Talking Through a Nanobody Against a DUF4783 Domain, One Candidate at a Time

The target is a DUF4783 domain-containing protein from a Bacteroidota bacterium: MIIFYLAPGDKIKFYMGRVIKYLGVAILLGYGVSIWAEDGLPVLPGEVISAMKSGNASLLARYFNSSIELEIMGKDAIYSKSQAEMIMKDFFSKNSPVNFTVRFEGGPENARYAVGTLATSRGNYRVNILIKDNLIHQLRIDRE

The starting binder is a nanobody, numbered here sequentially along its chain: EVQLVESGGGLVQAGGSLRLSCVASGITFRPFYMAWYRQPPGNERDWVATIANRIKVYADSVKGRFTVSRDNAKNTLYLQMNSLEPEDTATYYCWDGEHVIWGQGTLVTVSS

Co-folded model of the target and the binder:
């Protein structure tokens, strides 16, 4: 398997056009992240990706830490899980998702992150997600 | 666009200390996820430390000796390196995970 990973704490993991996701990305790789995905643990749970694609705030919130830093369009604050769910529900109601594409994901086991593009009825947003202990600790959404 | 410029490298005796800086420019937003990597001569680039907001994590080889920090007002990432060993000799690179870019690197040479 030829994998090129760009990840903090690991080898570089690179997403090109269509990412060869689970086998690693071909080119630009130099290394297998040690099996960055031992047992196939991705940086973003599939349900998080699905929730972003469908605008399902309650599904997304199942992955929120009890205290989560949420930043939307430069407004940054720390919320409870339930407050963050309501904010995301409102965001999705005003910005109906069309697609969510992960551009990069990686990081050491205890501080994983992903960056992606959320395409919505109102345009594209850059989404940054910080995962720790399999929960979302930070979610940032900016106009792209 | 976004640029990362490292500084602070140099020659230091074993047991000494250095502080590296990485200044990010070209955007108005706070960096989301940043890290330090290093490339020893003739070797691959290895991860050193990551800072993501309140979370700081370190490679086992530098725990207890290196400290990563960030001054968001100055858009600057720091790496404080103490108790340096000859094995820490490398070019140190700053990495911005949000924009997927590297800095140009700064050379650290630790002499015995």
């Amino acid at each position: 398997m030829i994998i090129f990973y760009l990840a903090p704490g690991d080898k570089i993991k690179f997403y090109m056009g269509r990412v060869i996701k689970y086998l690693g990305v071909a080119i630009l790789l130099g290394y297998g992240v040690s099996i960055w995905a031992e047992d196939g643990l991705p940086v973003l749970p599939g349900e998080v990706i699905s929730a972003m694609k469908s605008g399902n705030a309650s599904l997304l919130a199942r992955y929120f830490n009890s205290s989560i830093e949420l930043e939307i369009m430069g407004k940054d604050a720390i919320y409870s899980k339930s407050q963050a769910e309501m904010i995301m529900k409102d965001f999705f109601s005003k910005n109906s998702p069309v697609n969510f594409t992960v551009r990069f994901e990686g990081g050491p086991e205890n501080a994983r992150y992903a960056v992606g593009t959320l395409a919505t009825s109102r345009g594209n947003y850059r989404v940054n997600i910080l995962i720790k202990d399999n929960l979302i600790h930070q979610l940032r959404i900016d106009r792209e | 666009e976004v640029q990362l410029v490292e500084s602070g490298g140099g020659l230091v005796q074993a047991g000494g200390s250095l502080r590296l800086s990485c200044v990010a420019s070209g955007i108005t937003f706070r960096p989301f996820y940043m890290a330090w990597y290093r490339q020893p001569p003739g070797n691959e680039r290895d991860w050193v430390a990551t800072i993501a907001n309140r979370i700081k994590v370190y490679a086992d080889s530098v725990k207890g000796r290196f400290t990563v920090s960030r001054d968001n007002a100055k858009n600057t990432l720091y790496l404080q390196m103490n108790s340096l060993e000859p094995e820490d000799t490398a070019t140190y690179y700053c990495w911005d995970g949000e924009h997927v870019i590297w800095g140009q690197g700064t050379l650290v040479t630790v002499s015995s």

Every structure and every binding outcome in this talk was computed from predicted interfaces; none has been measured.

1. The first candidate carried Ala52→Val + Asn53→Thr + Ile55→Thr in CDR2 and Glu98→Arg in CDR3. Of the two, the running best and this variant, the better binder of the target was predicted to be the running best, by a large margin. In the starting design, Ala52 packed against the target's Leu130, and Ile55 covered Leu130 and Lys132. Asn53 hydrogen-bonded to Glu69 and lay against Gln138. Glu98 formed salt bridges with Arg126 and Arg140 and a hydrogen bond to Asn128. The model could not place the new side chains with confidence, so there were no new contacts to compare. Putting a positive charge at 98, facing two target arginines, was a plausible cost, but four substitutions arrived together and none could be singled out.

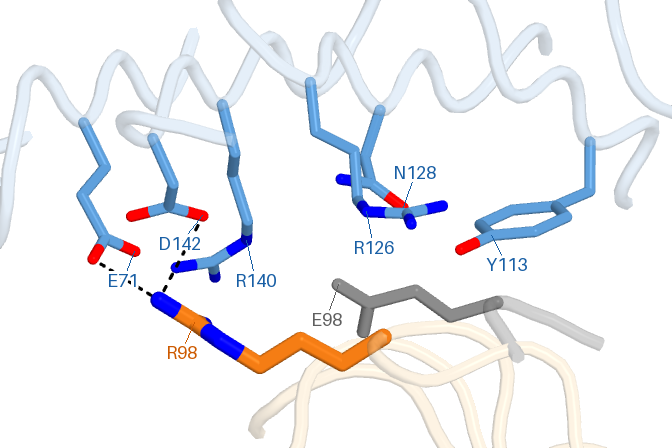
Close-up of Glu98→Arg, with the old side chain gray, the new one orange and the target's residues, including Arg126, Asn128 and Arg140, in blue. Only one of the repeated predictions is pictured each time, with dashes for its possible hydrogen bonds; only those that persist from model to model count as bonds in the text.

2. Next came a single substitution in CDR2, Arg54→Pro. The variant bound the target worse, probably; the predicted loss was plain. Arg54 had formed a salt bridge with the target's Glu69. Proline carries no charge, so it could not replace that attraction, which was the likeliest reason for the drop. Its own placement was too uncertain to say what it touched instead. Arg54 stayed.

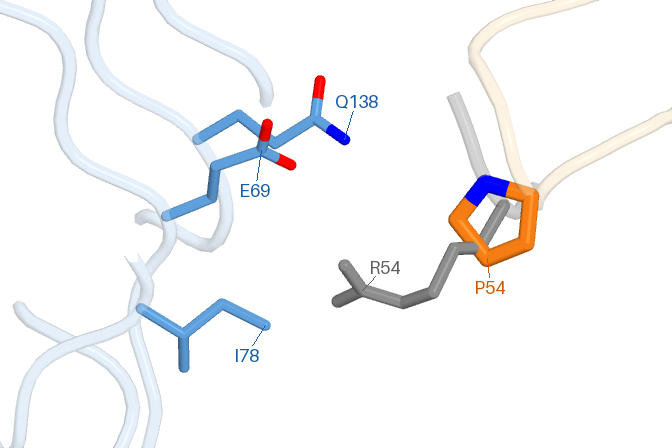
Close-up of Arg54→Pro, with the target's Glu69, Ile78 and Gln138 drawn.

3. The third candidate changed CDR1 at one position, Tyr33→Glu. The binder with this substitution was predicted to underperform the running best, again plainly. Tyr33 had hydrogen-bonded to the backbone of the target's Ala111 and packed on Ala111, Tyr113 and Leu130. Glu33 kept only the packing on Tyr113. The pose shifted: the binder's Tyr37, Thr50 and Trp95 gained contacts with Tyr113, while Arg30 lost a backbone hydrogen bond to Arg140 and Phe32 lost its packing on Ile129 and Leu130. A charged, non-aromatic side chain was probably a poor substitute for a ring on this largely nonpolar patch.

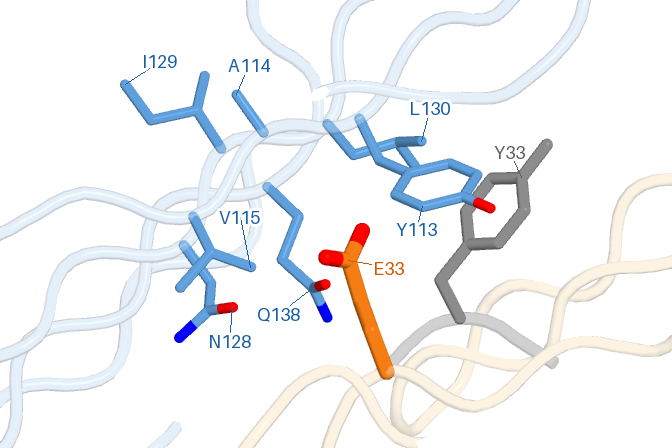
Close-up of Tyr33→Glu, with target residues including Tyr113, Asn128 and Leu130 drawn.

4. The fourth candidate combined Phe29→Gly + Arg30→Trp in CDR1, Thr50→Lys in CDR2 and Gly97→Arg in CDR3. It was expected to bind the target far less tightly than the running best. Phe29 had made no steady contact, and Thr50 had only grazed the target's Pro108. Arg30 had given a backbone hydrogen bond to Arg140, despite the like charges nearby, and Gly97 had given one to Tyr113. None of the replacements settled into a trustworthy position. The added bulk at 97 may have disturbed a close fit, but the grouping hid which substitution did the damage.

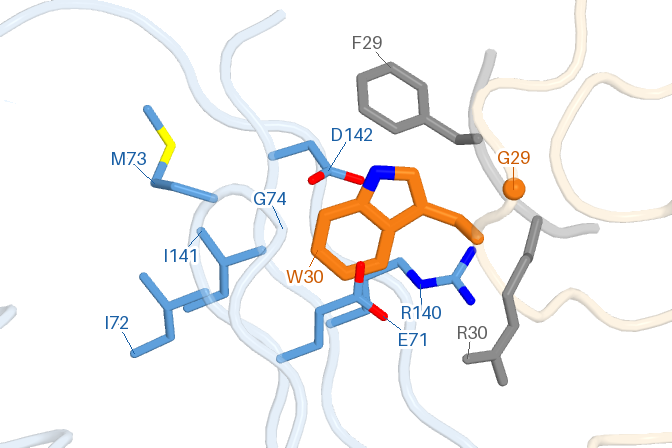
Close-up of Arg30→Trp and Phe29→Gly, the variant laid onto the earlier design's pose, with target residues including Glu71, Arg140 and Asp142 drawn.

5. Then came Phe32→Ser in CDR1 with Ala52→Trp + Arg54→Met + Val57→Leu in CDR2. Together these were predicted to render the binder much less sticky toward the target. Phe32 had packed across Asn128, Ile129, Leu130, Gln138 and Arg140 of the target; Ala52 had met Leu130, Arg54 had paired with Glu69, and Val57 had rested on Asn110 and Ala111. The new contacts could not be read reliably. Methionine, being uncharged, could not have kept the salt bridge to Glu69, which may have contributed. The other three changes remained tangled up with it.

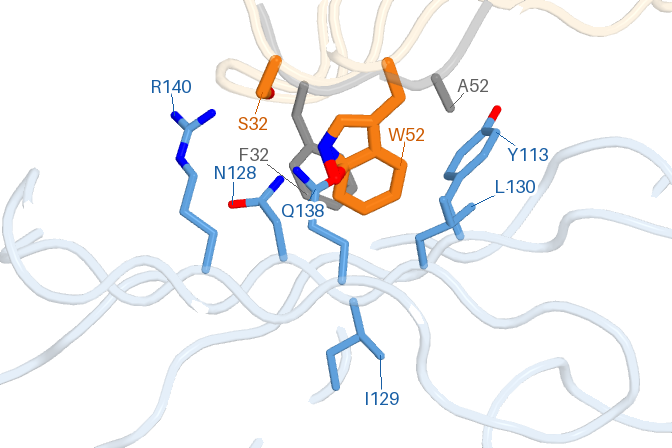
Close-up of Phe32→Ser and Ala52→Trp, with target residues including Asn128, Leu130 and Arg140 drawn.

6. The sixth candidate took one substitution from the first and tested it alone: Glu98→Arg in CDR3. Of the two, the running best and this variant, the better binder was predicted to be the running best, by a plain margin. This isolated the position. Glu98 had salt bridges with the target's Arg126 and Arg140 and both a hydrogen bond and packing with Asn128, though it also sat near the like-charged Asp142. Reversing its charge probably turned attraction to the two arginines into repulsion. The arginine's exact placement was unclear, and Glu98 was retained.

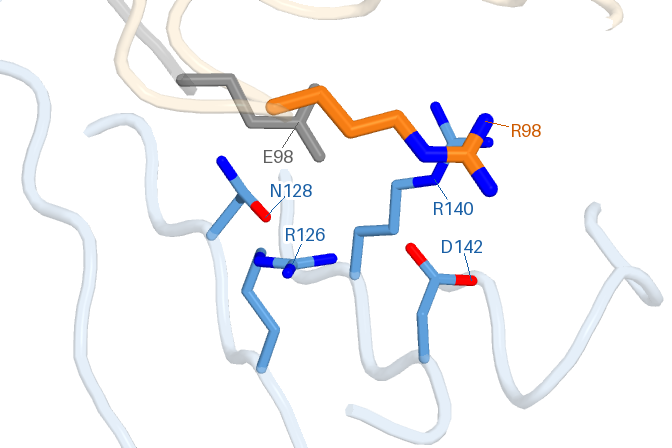
Close-up of Glu98→Arg, with the target's Arg126, Asn128, Arg140 and Asp142 drawn.

7. The seventh candidate made four changes: Pro31→Glu + Tyr33→Phe in CDR1, Arg54→Tyr in CDR2 and His99→Tyr in CDR3. This variant bound the target much worse, probably. Pro31 had made only marginal contact with the target's Arg140. Tyr33 had its hydrogen bond to the Ala111 backbone, Arg54 its salt bridge with Glu69, and His99 a hydrogen bond to Arg126. Phenylalanine keeps tyrosine's ring but lacks the hydroxyl, so that hydrogen bond could not survive, one possible contributor. With the new side chains poorly resolved, blame could not be divided among the four.

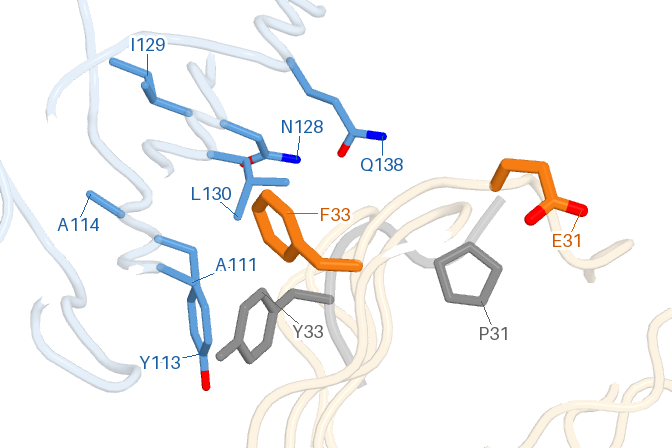
Close-up of Tyr33→Phe and Pro31→Glu, with target residues including Ala111, Tyr113 and Leu130 drawn.

8. Gly97→Lys, in CDR3, was tried on its own. The binder with this substitution was predicted to underperform the running best, plainly. Gly97 had offered a backbone hydrogen bond to the target's Tyr113. Lys97 lost it, but packed on Tyr113 and Val115 and hydrogen-bonded to Asn128. Elsewhere, Ala52 gained a backbone hydrogen bond to Gln138, Arg54 a salt bridge with Asp76, and Ile55 packing on Gln138, while Glu98 lost its packing on Asn128. On paper the gains outnumbered the losses, so the contacts did not explain the result. Gly97 stayed.

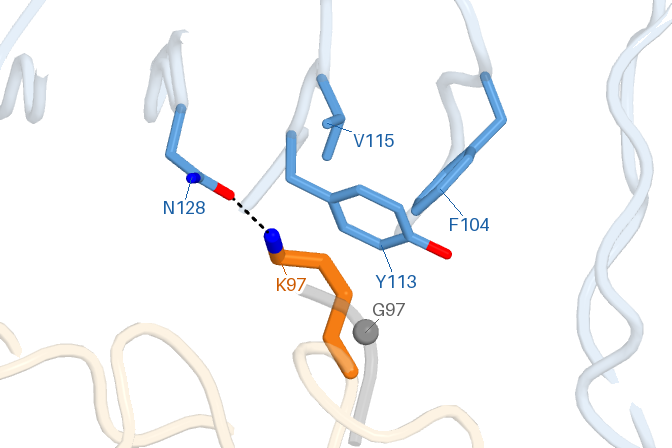
Close-up of Gly97→Lys, with the target's Phe104, Tyr113, Val115 and Asn128 drawn.

9. The ninth candidate changed one CDR2 residue, Asn53→Gly. It was expected to bind the target far more tightly than the running best, and it became the new one. Asn53 had hydrogen-bonded to the target's Glu69 and packed on Gln138; Gly53 did little more than brush Gln138. Lost contacts could not account for a gain. Perhaps the smaller residue relieved crowding in the loop, but that was only an inference. Gly53 was carried forward.

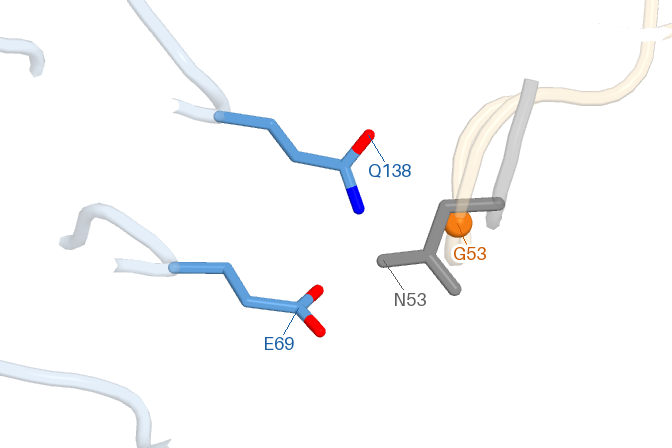
Close-up of Asn53→Gly, with the target's Glu69 and Gln138 drawn.

10. With Gly53 in place, Ala52→Val was tested alone in CDR2. It was predicted to render the binder much less sticky toward the target. Both alanine and valine packed on the target's Leu130, so the direct contact survived. The pose shifted, however. Ile55 lost its packing on Lys132, Gly97 its backbone hydrogen bond to Tyr113, and Glu98 its hydrogen bond to Asn128. Valine's extra size was probably too much for this spot, at the expense of its neighbors. Ala52 remained.

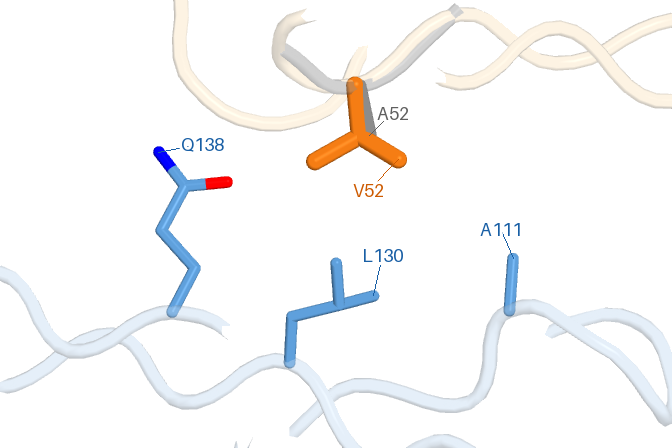
Close-up of Ala52→Val, the old binder laid onto the new pose, with the target's Ala111, Leu130 and Gln138 drawn.

11. The next candidate joined Phe32→Tyr in CDR1, Thr50→Ile + Ala52→Met in CDR2 and Glu98→Asp in CDR3. Of the two, the running best and this variant, the better binder was predicted to be the running best, by a wide margin. Phe32 had its broad packing from Asn128 to Arg140 on the target, Thr50 lightly touched Pro108 and Ala111, and Ala52 sat on Leu130. Glu98 contacted Asn128 and formed a salt bridge with Arg140. No reliable contacts emerged for the replacements. Methionine again enlarged position 52, a likely problem given the valine result, but the other three changes could have mattered too.

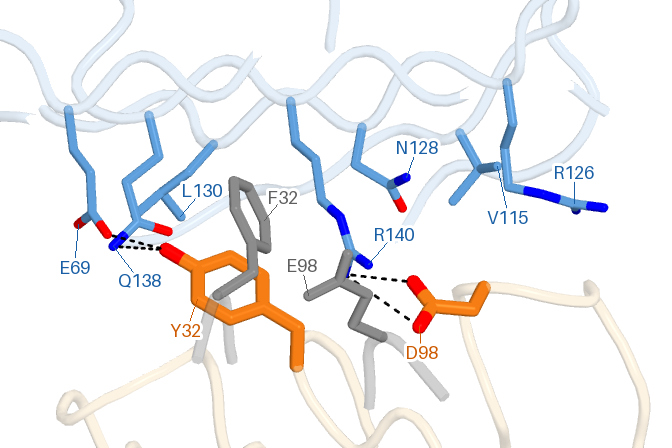
Close-up of Phe32→Tyr and Glu98→Asp, with target residues including Arg126, Asn128 and Arg140 drawn.

12. Tyr33→Met returned to the middle of CDR1 as a single substitution. The variant bound the target much worse, probably. Met33 still packed on the target's Tyr113, but gave up the packing on Ala111 and Leu130 and the hydrogen bond to the Ala111 backbone. As the pose moved, Ala52 gained a backbone hydrogen bond to Gln138 and Arg54 gained contacts with Glu69. Arg30 lost a salt bridge with Glu71 and a backbone hydrogen bond to Arg140, and Ile55 lost Lys132. Methionine is nonpolar but has neither ring nor hydroxyl, and the site probably missed both. Tyr33 stayed.

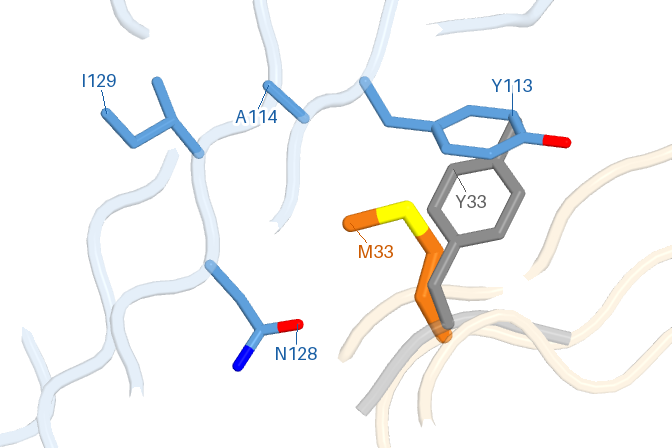
Close-up of Tyr33→Met, the old binder laid onto the new pose, with the target's Tyr113, Ala114, Asn128 and Ile129 drawn.

13. The thirteenth candidate carried Val100→Arg, near the end of CDR3. The binder with this substitution was predicted to outbind the running best, by a plain margin. Valine had packed on the target's Phe104, and arginine did too, while the binder's Trp95 lost its own packing there. The listed contacts therefore gave no clear reason for the improvement. Arg100 joined Gly53 in the running best.

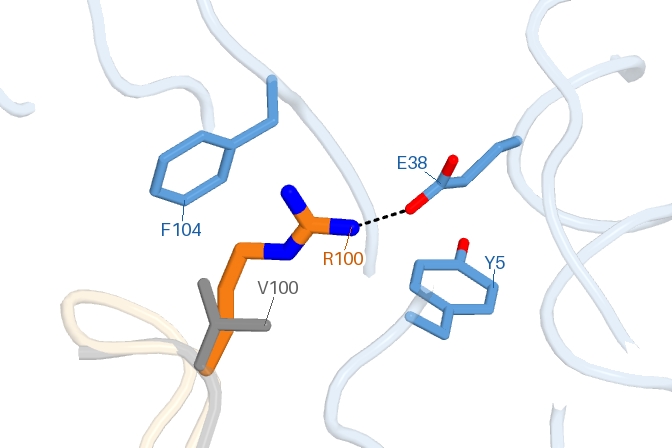
Close-up of Val100→Arg, the old binder laid onto the new pose, with the target's Tyr5, Glu38 and Phe104 drawn.

14. Four changes followed: Phe29→Arg + Phe32→Val in CDR1 and Ile55→Asn + Val57→Ile in CDR2. This variant was expected to bind the target more tightly than the running best, plainly so. Phe29 had made no steady contact; Arg29 formed a salt bridge with the target's Asp142, hydrogen-bonded to the backbone of Arg143 and packed on Arg126, despite like charges nearby. Val32 kept Asn128, Gln138 and Arg140 but lost Ile129 and Leu130. Asn55 kept Leu130 but lost Lys132 and His137. Ile57 traded Asn110 for Leu130 and Lys132. Arg54 strengthened its hold on Glu69, while Arg30, Pro31 and Gly53 each lost a polar contact. The new charge pairing at 29 may have helped, but the credit could not be divided. All four went forward.

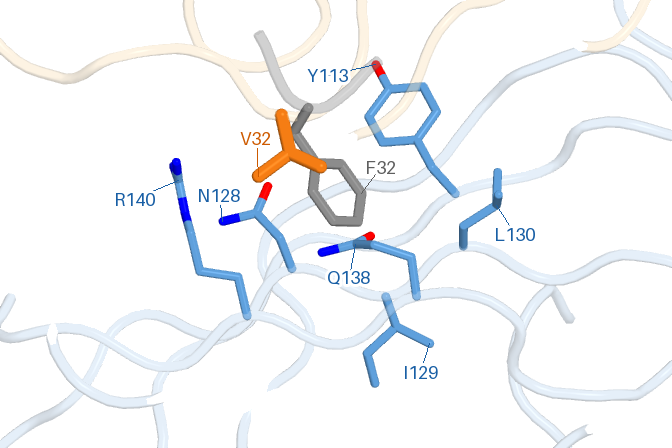
Close-up of Phe32→Val, with target residues including Asn128, Leu130 and Arg140 drawn.

15. Position 29 was then probed alone, with Arg29→Tyr. It was predicted to render the binder no more or less sticky toward the target. Arg29's salt bridge with Asp142 and hydrogen bond to the Arg143 backbone disappeared. In exchange, Tyr29 packed on the target's Arg126 and Arg140 and hydrogen-bonded to Arg140. Glu98 gained a hydrogen bond to Asn128 and lost packing on Arg126. An aromatic, polar side chain seemed able to stand in for a charged one here. The running best kept Arg29.

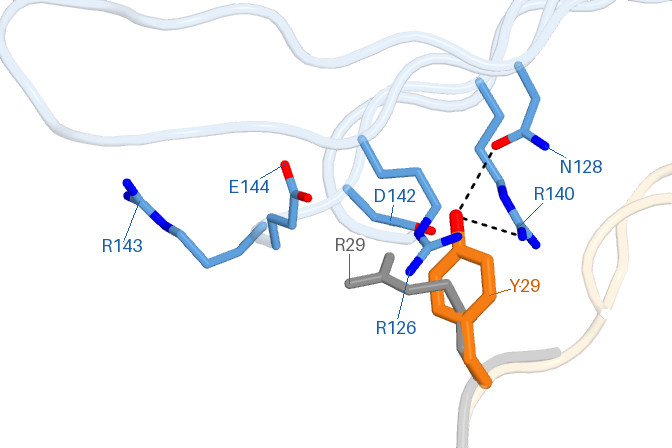
Close-up of Arg29→Tyr, with target residues including Arg126, Arg140, Asp142 and Arg143 drawn.

16. The sixteenth candidate combined Arg29→Ser + Tyr33→Val in CDR1, Asn55→Phe in CDR2 and Gly97→Phe in CDR3. Of the two, the running best and this variant, the better binder was predicted to be the running best, by far. At stake were Arg29's contacts with Asp142 and Arg143, Tyr33's packing and hydrogen bond around Ala111, Asn55's packing on Leu130, and Gly97's backbone hydrogen bond to Tyr113. The model offered no dependable view of the new contacts. Valine lacks tyrosine's ring and hydroxyl, a likely contributor given the earlier changes at 33, but not an isolated one.

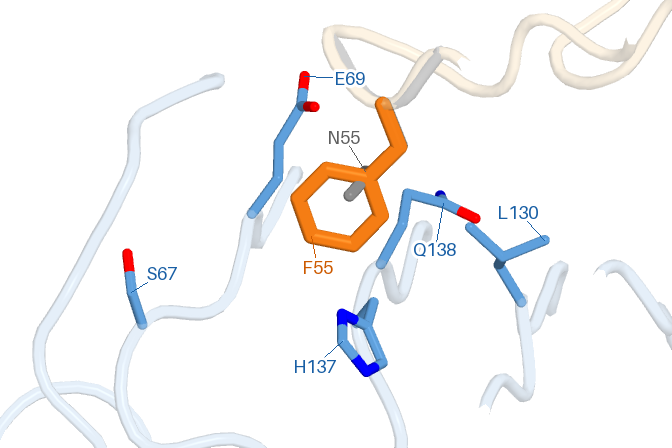
Close-up of Asn55→Phe, the variant laid onto the earlier design's pose, with target residues including Glu69, Leu130 and Gln138 drawn.

17. The last candidate held Arg29→Ser + Val32→Phe in CDR1, Asn55→Ile in CDR2 and Arg100→Ala in CDR3. This variant bound the target much worse, probably. Ser29 made no steady contact, so the links to Asp142 and Arg143 were gone. Phe32 regained Ile129 and Leu130, Ile55 added His137 to Leu130, and Ala100 still packed on Phe104. The pose shifted, with Ile57 trading Leu130 for Asn110, Trp95 reaching Pro8, and Glu98 exchanging its packing on Arg126 for a hydrogen bond to Asn128. Serine's small, uncharged side chain could not replace arginine's salt bridge, a possible part of the loss. Still, the changes were not separated, and wider packing at 32 and 55 did not rescue the binder.

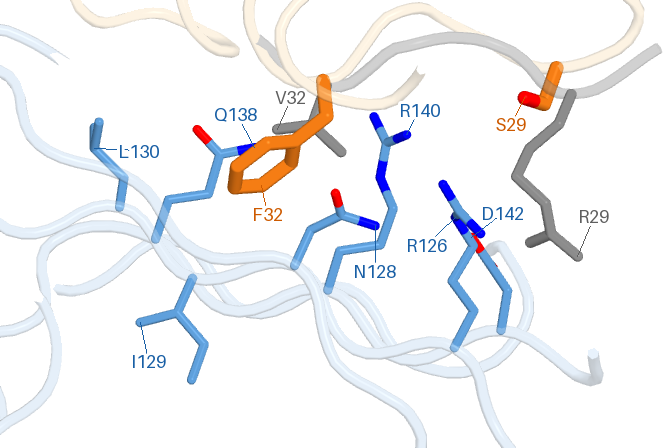
Close-up of Val32→Phe and Arg29→Ser, with target residues including Arg126, Leu130, Arg140 and Asp142 drawn.

The overall best was therefore the fourteenth candidate, predicted to bind far better than the start. It carried Phe29→Arg, Phe32→Val, Asn53→Gly, Ile55→Asn, Val57→Ile and Val100→Arg: EVQLVESGGGLVQAGGSLRLSCVASGITRRPVYMAWYRQPPGNERDWVATIAGRNKIYADSVKGRFTVSRDNAKNTLYLQMNSLEPEDTATYYCWDGEHRIWGQGTLVTVSS

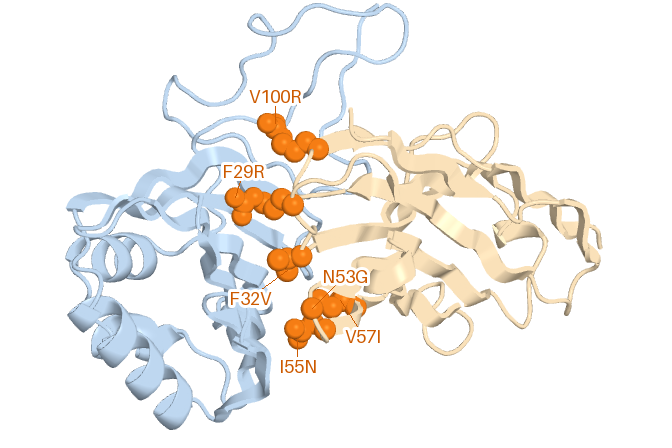
The whole final complex, with the target pale blue, the binder pale orange and the side chains that differ from the start shown as orange spheres.

So what did this target want from a binder, as far as the predictions go? They favored Tyr33, whose ring and hydroxyl served the patch around Ala111, Tyr113 and Leu130; glutamate and methionine each lost there alone. They favored a positive charge at 54 to meet Glu69, and a negative one at 98 to face Arg126 and Arg140. They favored a small residue at 52, against Leu130, where valine alone was costly, and glycine at 97, where lysine alone lost despite new contacts.

Glycine at 53 and arginine at 100 were each favored when tested singly, though the contacts explained neither. At 29, arginine and tyrosine came out level, while serine appeared only in losing groups. The preferences at 32, 55 and 57 stayed unresolved, because those residues never changed alone.

What the predictions advised against was reversing the charge at 98, removing it at 54, stripping the aromatic ring from 33, or adding bulk at 52 or 97. They also warned against judging a candidate by its number of contacts: one gained contacts and lost ground, and another lost contacts and made a large gain.